User: How can an antibody grip a surface where exposed aromatic rings and prolines sit among arginines and polar loops? The target is a glutaredoxin-like protein from Actinomycetes.

Target sequence: MADSQASTSPQSSDRQAIEVYWRPGCPFCRRLMRALRGSGLTLREVNIWEDAEAAARVRSVADGNETVPTVFIGDRALVNPSSRQVFAAIGHQPPPRLWDRLRGR

Starting antibody Fv: VH: QVQLVQSGAEVKKPGSSVKVSCKASGGTFRNYIMSWVRQAPGQGLEWMGSIAHSYGDANYAQKFQGRVTITADESTSTAYMELSSLRSEDTAVYYCAREPNNALKHWGQGTLVTVSS VL: DIQMTQSPSSVSASVGDRVTITCRASQGIYRALNWYQQKPGKAPKLLIYASSNLQSGVPSRFSGSGSGTDFTLTISSLQPEDFATYYCQQSFNESTFGQGTKVEIK

Predicted starting complex, target first:
Amino acid sequence: MADSQASTSPQSSDRQAIEVYWRPGCPFCRRLMRALRGSGLTLREVNIWEDAEAAARVRSVADGNETVPTVFIGDRALVNPSSRQVFAAIGHQPPPRLWDRLRGR
Amino acid sequence: QVQLVQSGAEVKKPGSSVKVSCKASGGTFRNYIMSWVRQAPGQGLEWMGSIAHSYGDANYAQKFQGRVTITADESTSTAYMELSSLRSEDTAVYYCAREPNNALKHWGQGTLVTVSS
Amino acid sequence: DIQMTQSPSSVSASVGDRVTITCRASQGIYRALNWYQQKPGKAPKLLIYASSNLQSGVPSRFSGSGSGTDFTLTISSLQPEDFATYYCQQSFNESTFGQGTKVEIK
Repeated sequence: MADSQASTSPQSSDRQAIEVYWRPGCPFCRRLMRALRGSGLTLREVNIWEDAEAAARVRSVADGNETVPTVFIGDRALVNPSSRQVFAAIGHQPPPRLWDRLRGR
Repeated sequence: QVQLVQSGAEVKKPGSSVKVSCKASGGTFRNYIMSWVRQAPGQGLEWMGSIAHSYGDANYAQKFQGRVTITADESTSTAYMELSSLRSEDTAVYYCAREPNNALKHWGQGTLVTVSS
Repeated sequence: DIQMTQSPSSVSASVGDRVTITCRASQGIYRALNWYQQKPGKAPKLLIYASSNLQSGVPSRFSGSGSGTDFTLTISSLQPEDFATYYCQQSFNESTFGQGTKVEIK
């Protein structure tokens, strides 16, 4: 049984928009966005307190709640994901720390 | 119908730990934040921490950092709060409460924890 | 880190009175302010969320207002069942409760 995620999208990675829906003050949002920014991913950050349509989009995938952070990858929604769950969803491996790479030369 | 049912009252000695459970029914567990709030006799409400997801993405009040551990098990829809190094001032009713839309709408019945020698 | 200062600490009132309770945040919290009612031996009950939204099943004599740092809960005509302790709570980043306001019969 093959357990590898061998397939990669034939499409350009430039079209893989990652949308992070957030609100001011949210500690879970801050934690996730820090991790995703540090990984080199290009993020579209959407503040749901300033965008009624954005808030409605979150409610449509979160059982009617404005649960944030919520990450959209195209039509796929991840409600309150960890950074690991986001990376797995897009097939991304963040670069190893520079120290670890120097050790493994 | 949303319902939060907590474990029963406990009597503990100073220096020990207590773990209180809170079983939720109704709604999708991951769409809610579960909070723990305590109330000492004759005192006000004090937030202890919250958990957003079953794999332990918890946020703690600074006062309890290092003594409290909040966990959740999505498969059983149960949240837990463990408080260690108990002191007499930790005697309180401990509540779980569920946060749809950033407000504590649903509350458990409370669990009295008495710390005495 | 956000401190919530609630006043008054108690109020003595008669049935039919208008009661006003205020809550001040130590920094701006937008509209992330909730109000709860608690009766002895019972868990708190949510009254108002996001500063001014009336929770389902709560009588319309309760109302909330404010944004930023200054918030108000108003009971327009006090009823016998409204004698209780009221708490504000900021939900902006960490959940912090005010000290409470006891509304008691005059």

Expert: It has to cover the nonpolar patches while giving partners to the polar groups that lose their water. Every structure and binding effect here is computed rather than measured. Numbering runs sequentially along each chain, without an antibody scheme.

User: What does heavy-chain R30H do?

Expert: Heavy-chain Arg30 only grazes target Val61 and Val79. With histidine, predicted binding is unchanged, so the starting design stays. His30 hydrogen-bonds to target Asn80 through its backbone, suggesting that the side chain matters little.

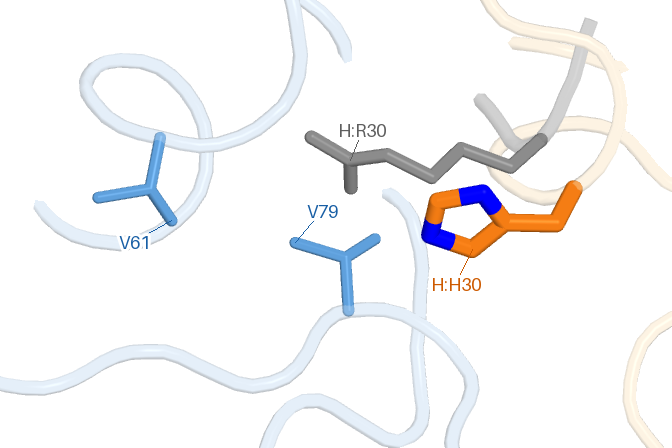
Heavy-chain R30H near target Val61 and Val79, with the old side chain gray, the new one orange and target residues blue. Each close-up shows one of several predicted models, with close polar atoms joined by dashes; only those that persist from model to model count as bonds in the text.

User: And light-chain F92Y?

Expert: Light-chain Phe92 rests against target Pro24, Gly25 and Trp49, and its backbone hydrogen-bonds to Arg23. The swap is predicted to be tolerated but is not kept. Tyrosine preserves all those contacts, probably because it offers the same ring.

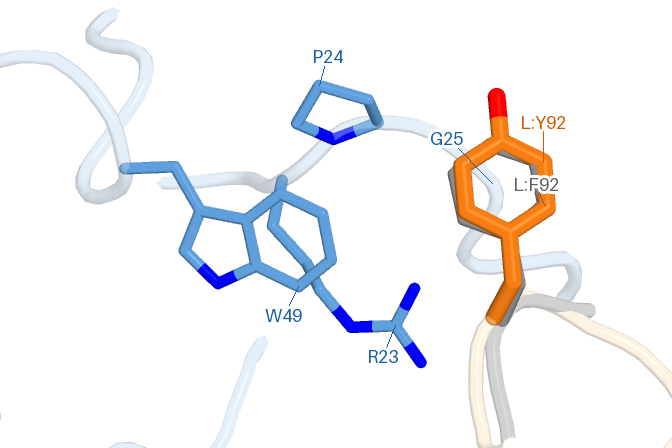
Light-chain F92Y with target Arg23, Pro24, Gly25 and Trp49.

User: What about heavy-chain Y55M with light-chain Y30L and F92I?

Expert: Heavy-chain Tyr55 touches target Ser82, while both light-chain rings meet target Pro24 and Trp49. This design is predicted to weaken binding and is dropped. The antibody shifts: its Met55 meets target Phe28, its Leu30 retains only Pro24, and its Ile92 merely brushes Gly25. Lost aromatic packing is a plausible cause, though no swap is isolated.

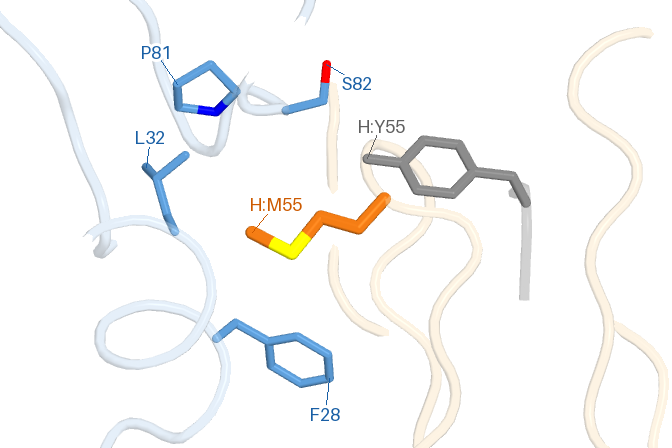
Heavy-chain Y55M near target Phe28, Pro81 and Ser82, with the old binder laid onto the new pose.

User: How does light-chain A32W fare?

Expert: Light-chain Ala32 just reaches target Trp49. Tryptophan is predicted to be severely damaging and is discarded. No reliable bound arrangement emerges, so it is only a guess that the rigid, bulky ring lacks room.

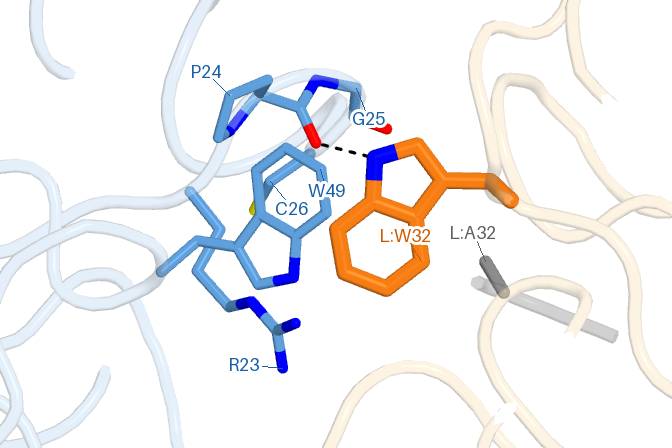
Light-chain A32W with target Arg23, Pro24 and Trp49.

User: And heavy-chain D57E?

Expert: Heavy-chain Asp57 lies against target Arg31 in a salt bridge. The swap is predicted to be harmless, and aspartate stays. Glutamate makes the same bridge, so either length of acid seems to serve.

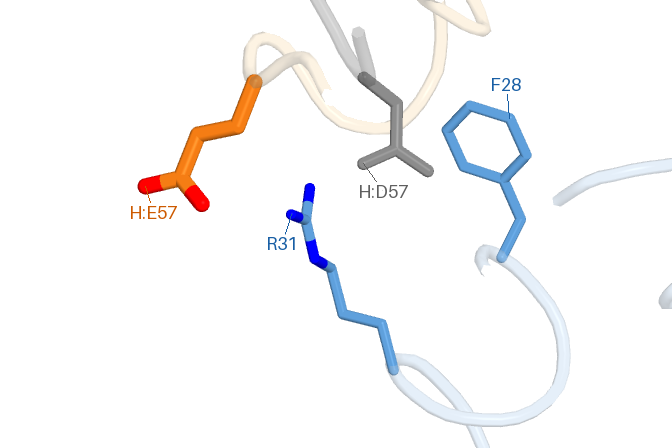
Heavy-chain D57E with target Phe28 and Arg31.

User: Suppose we combine heavy-chain T28I and I33R with light-chain A32K?

Expert: Heavy-chain Thr28 skims target Asp63, heavy-chain Ile33 sits against target Phe28, and light-chain Ala32 grazes target Trp49. Predicted binding is unchanged, and none is retained. The new isoleucine packs against Asp63, while the arginine keeps Phe28 and hydrogen-bonds to target Asn80 and the Val68 backbone. The lysine meets Trp49 but brings positive charge near target Arg23, possibly offsetting the gains.

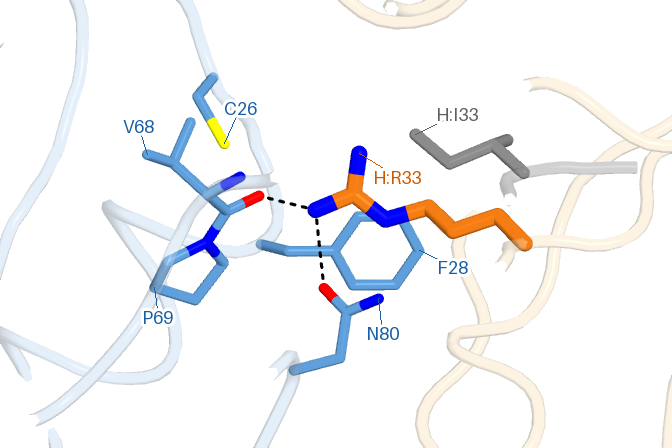
Heavy-chain I33R with target Phe28, Val68 and Asn80.

User: What about heavy-chain Y55Q?

Expert: Heavy-chain Tyr55 contacts target Ser82. Glutamine is expected neither to help nor to hurt, so it is left out. It touches target Phe28 instead, suggesting that this tyrosine ring is dispensable.

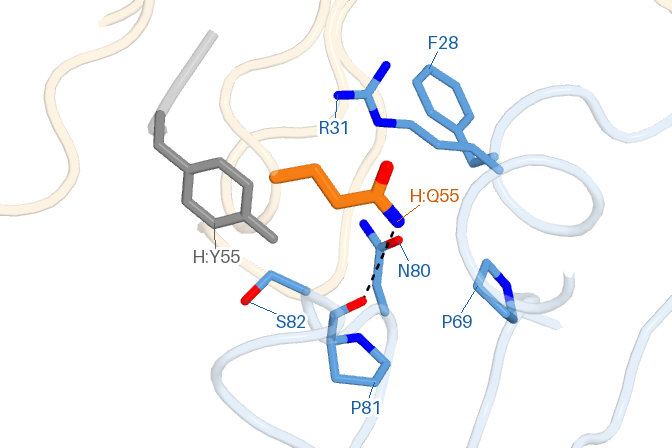
Heavy-chain Y55Q near target Phe28 and Ser82, with the old binder laid onto the new pose.

User: And light-chain E94Y?

Expert: Light-chain Glu94 has no lasting contact with the target. Tyrosine is predicted to strengthen binding, making this the best design so far. It lies against target Pro27, while light-chain Asn93 gains a hydrogen bond to target Arg30 and heavy-chain Pro100 meets target Asn65. Aromatic faces pair well with proline rings, which may explain the gain.

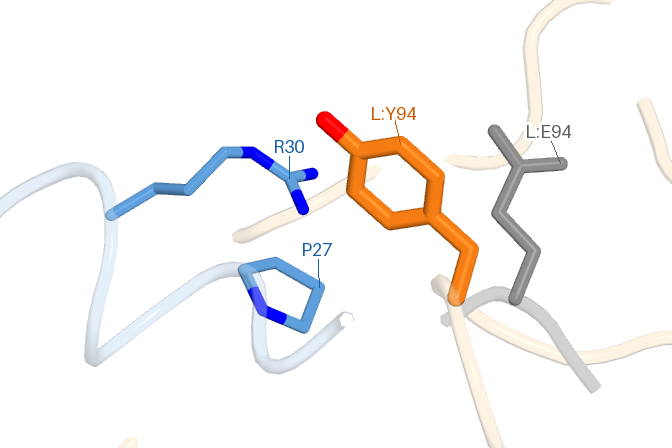
Light-chain E94Y with target Pro27 and Arg30.

User: With that in place, what does light-chain F92N do?

Expert: Light-chain Phe92 still covers target Pro24, Gly25 and Trp49 and bonds to Arg23. Predicted binding is sharply reduced, so phenylalanine stays. Asparagine trades those contacts for a backbone hydrogen bond to target Arg30, and light-chain Tyr30 also loses Trp49. A small polar group probably cannot cover this nonpolar patch.

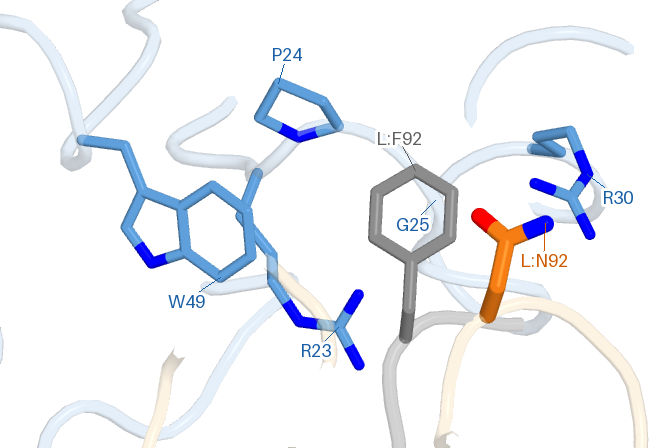
Light-chain F92N with target Pro24, Gly25, Arg30 and Trp49.

User: How about heavy-chain R30T with light-chain F92H and N93Q?

Expert: Heavy-chain Arg30 brushes target Val79 and Asn80, light-chain Phe92 covers that same patch, and light-chain Asn93 bonds to target Arg30. The design is expected to hurt greatly and is dropped. The threonine has no stable contact, the histidine keeps only target Gly25, and the glutamine loses the hydrogen bond. Histidine may be too small and polar to replace phenylalanine, but the effects cannot be separated.

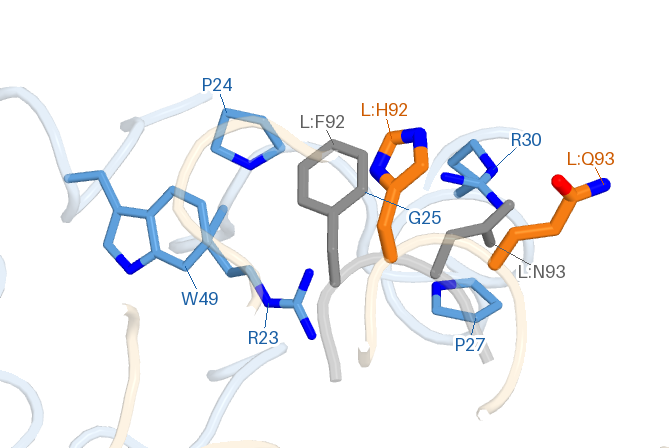
Light-chain F92H and N93Q with target Pro24, Gly25, Arg30 and Trp49.

User: And heavy-chain A58T?

Expert: Heavy-chain Ala58 hydrogen-bonds through its backbone to target Arg31. Threonine is predicted to be very harmful and is rejected. The bond disappears, perhaps because a branched side chain changes how the backbone lies.

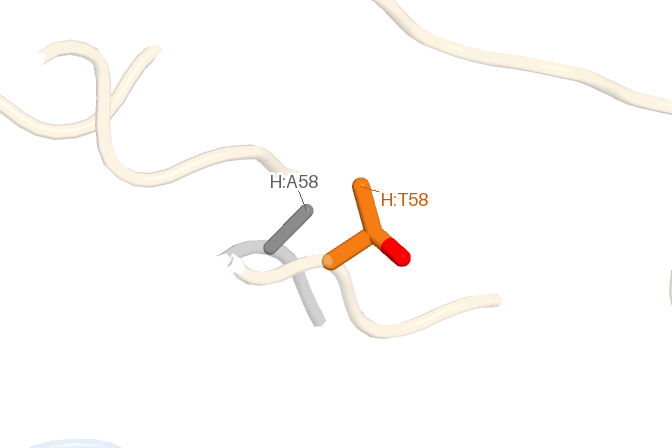
Heavy-chain A58T, with no target residue close enough to draw.

User: What happens with heavy-chain P100F?

Expert: Heavy-chain Pro100 touches target Asn65. The swap is predicted to be advantageous and joins the best design so far. Phenylalanine spans target Gly64 and Asn65, and heavy-chain Thr28, Arg30 and Asn31 gain hydrogen bonds to the target. Glycine leaves its backbone exposed, which probably gives the ring a flat place to rest.

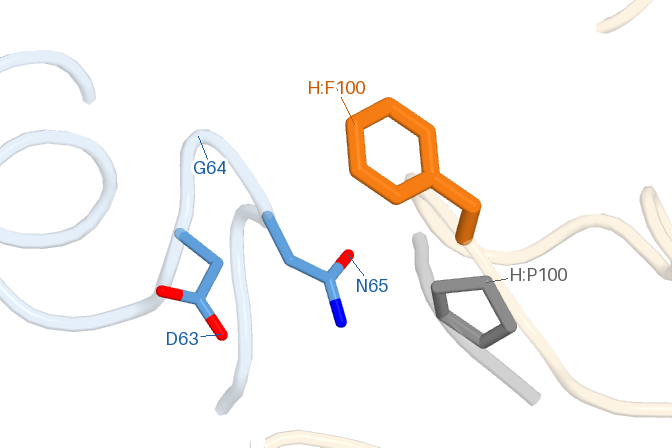
Heavy-chain P100F with target Asp63, Gly64 and Asn65.

User: And next door, heavy-chain N101V?

Expert: Heavy-chain Asn101 hydrogen-bonds to the backbone of target Glu66 and, through its own backbone, to Asn65. Valine is predicted to be tolerated but is not adopted. Only the Asn65 bond survives, suggesting that the other adds little.

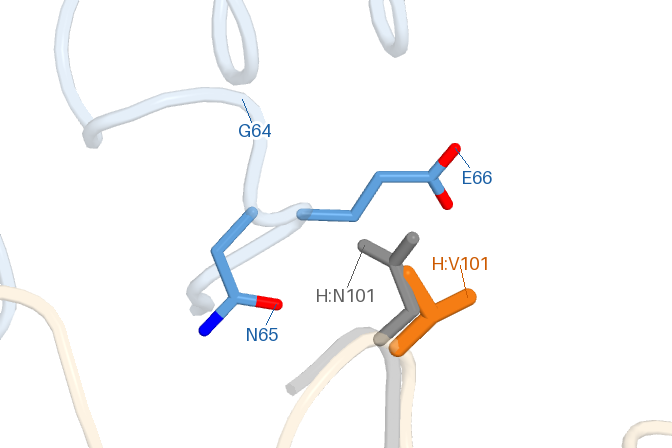
Heavy-chain N101V with target Gly64, Asn65 and Glu66.

User: What about heavy-chain N31L, Y55S and N102Y together?

Expert: Heavy-chain Asn31 touches target Ala62 and hydrogen-bonds to Asp63, Asn65 and Thr67. Heavy-chain Tyr55 now has no stable contact, and heavy-chain Asn102 skims target Arg23 and Trp49. Predicted binding is improved, and all three carry forward.

The leucine nestles against target Ala62, Asp63 and Val79. The serine meets target Pro81 and Ser82 and pairs backbone to backbone with Asn80, perhaps because a smaller residue can approach more closely. The tyrosine lies against target Arg23, Trp49 and Glu66, hydrogen-bonding to Trp49 and Glu66, so its ring and hydroxyl seem suited to this mixed surface. No single swap can be given the credit.

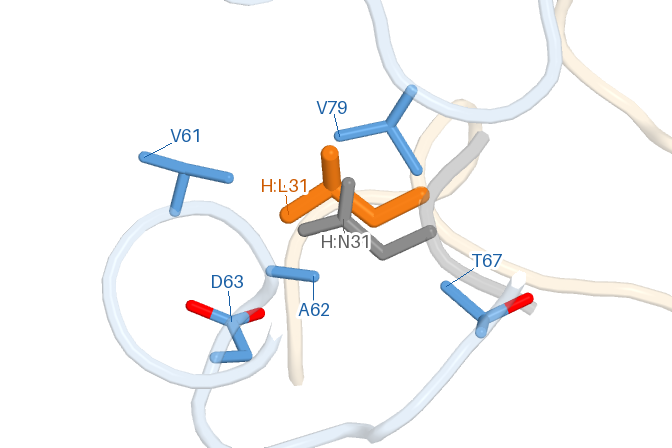
Heavy-chain N31L with target Ala62, Asp63, Thr67 and Val79.

User: How does light-chain N93D fare?

Expert: Light-chain Asn93 hydrogen-bonds to target Arg30. Predicted binding is unchanged, so asparagine stays. Aspartate forms a salt bridge there and touches target Gly25, but the cost of stripping water from the charges may cancel the benefit.

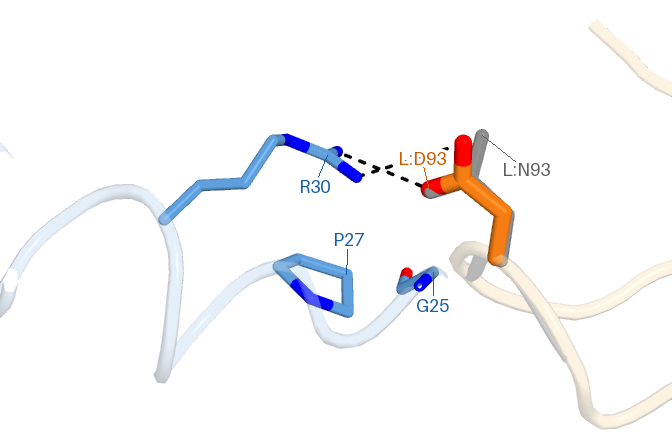
Light-chain N93D with target Gly25, Pro27 and Arg30.

User: And heavy-chain F100W?

Expert: Heavy-chain Phe100 covers target Gly64 and Asn65. Tryptophan is predicted to be harmless but is not kept. It also reaches target Asp63, while heavy-chain Tyr102 loses its hydrogen bond to target Trp49, possibly an even trade.

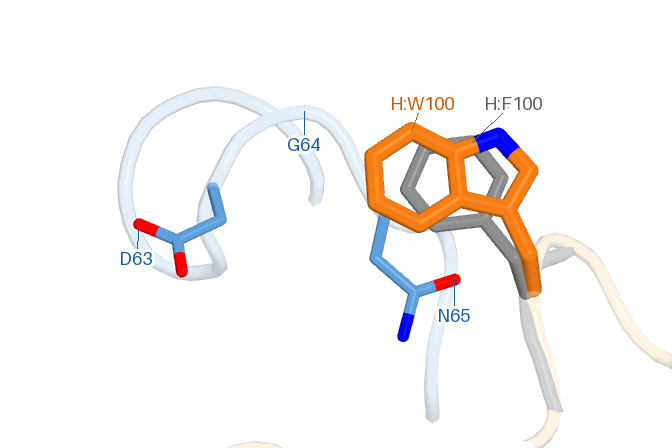
Heavy-chain F100W with target Asp63, Gly64 and Asn65.

User: What does heavy-chain N59M do?

Expert: Heavy-chain Asn59 touches target Phe28 and hydrogen-bonds to Arg31. The swap is expected to make no real difference and is left out. Methionine lies along target Pro27, Phe28 and Arg31, so added packing may make up for the lost bond.

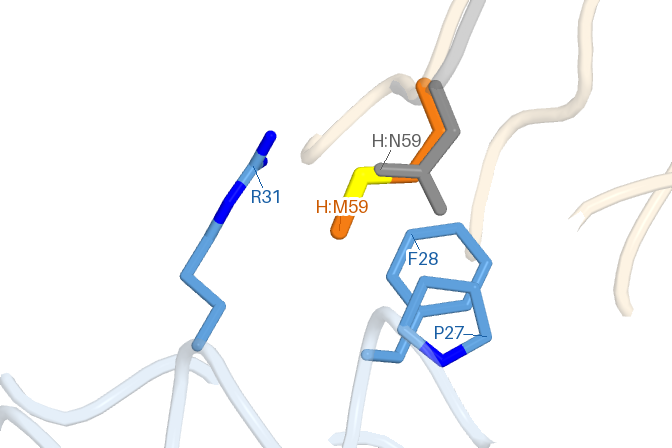
Heavy-chain N59M with target Pro27, Phe28 and Arg31.

User: And heavy-chain Y32I?

Expert: Heavy-chain Tyr32 hydrogen-bonds to target Asp63 and rests against Asn65. Isoleucine is predicted to be tolerated, though tyrosine stays. The new residue makes no lasting contact, and the contacts do not explain why that costs so little.

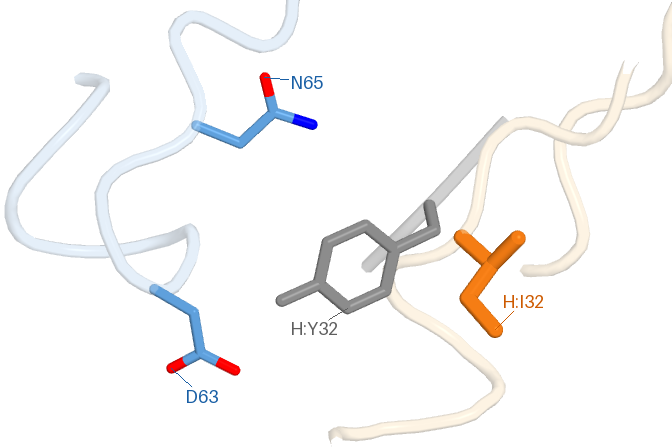
Heavy-chain Y32I with target Asp63 and Asn65.

User: Which design is best overall, and what does this target want?

Expert: The best combines light-chain E94Y with heavy-chain N31L, Y55S, P100F and N102Y. Its predicted binding is greatly improved over the start, and its interface is modelled with confidence.

Final sequence: VH: QVQLVQSGAEVKKPGSSVKVSCKASGGTFRLYIMSWVRQAPGQGLEWMGSIAHSSGDANYAQKFQGRVTITADESTSTAYMELSSLRSEDTAVYYCAREFNYALKHWGQGTLVTVSS VL: DIQMTQSPSSVSASVGDRVTITCRASQGIYRALNWYQQKPGKAPKLLIYASSNLQSGVPSRFSGSGSGTDFTLTISSLQPEDFATYYCQQSFNYSTFGQGTKVEIK

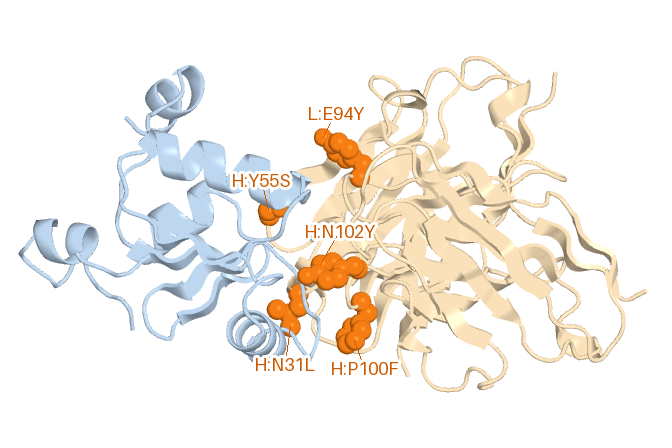
The final complex, with the target pale blue, the binder pale orange and side chains that differ from the start as orange spheres.

The predictions favor aromatic rings at several sites: phenylalanine or tyrosine at light-chain 92, beside light-chain Tyr30, over target Pro24 and Trp49; tyrosine at light-chain 94 on target Pro27; and phenylalanine or tryptophan at heavy-chain 100 across target Gly64 and Asn65. As a group, they also favor nonpolar Leu31, small Ser55 and aromatic Tyr102 in the heavy chain. Target Arg31 is met by an acid at heavy-chain 57 and the backbone of heavy-chain Ala58.

They disfavor a small polar residue at light-chain 92, a bulky ring at light-chain 32 and branched threonine at heavy-chain 58. Heavy-chain 30, 32, 59 and 101 appear more forgiving. Overall, they favor extending close packing while preserving the backbone hydrogen bonds to target Arg23 and Arg31.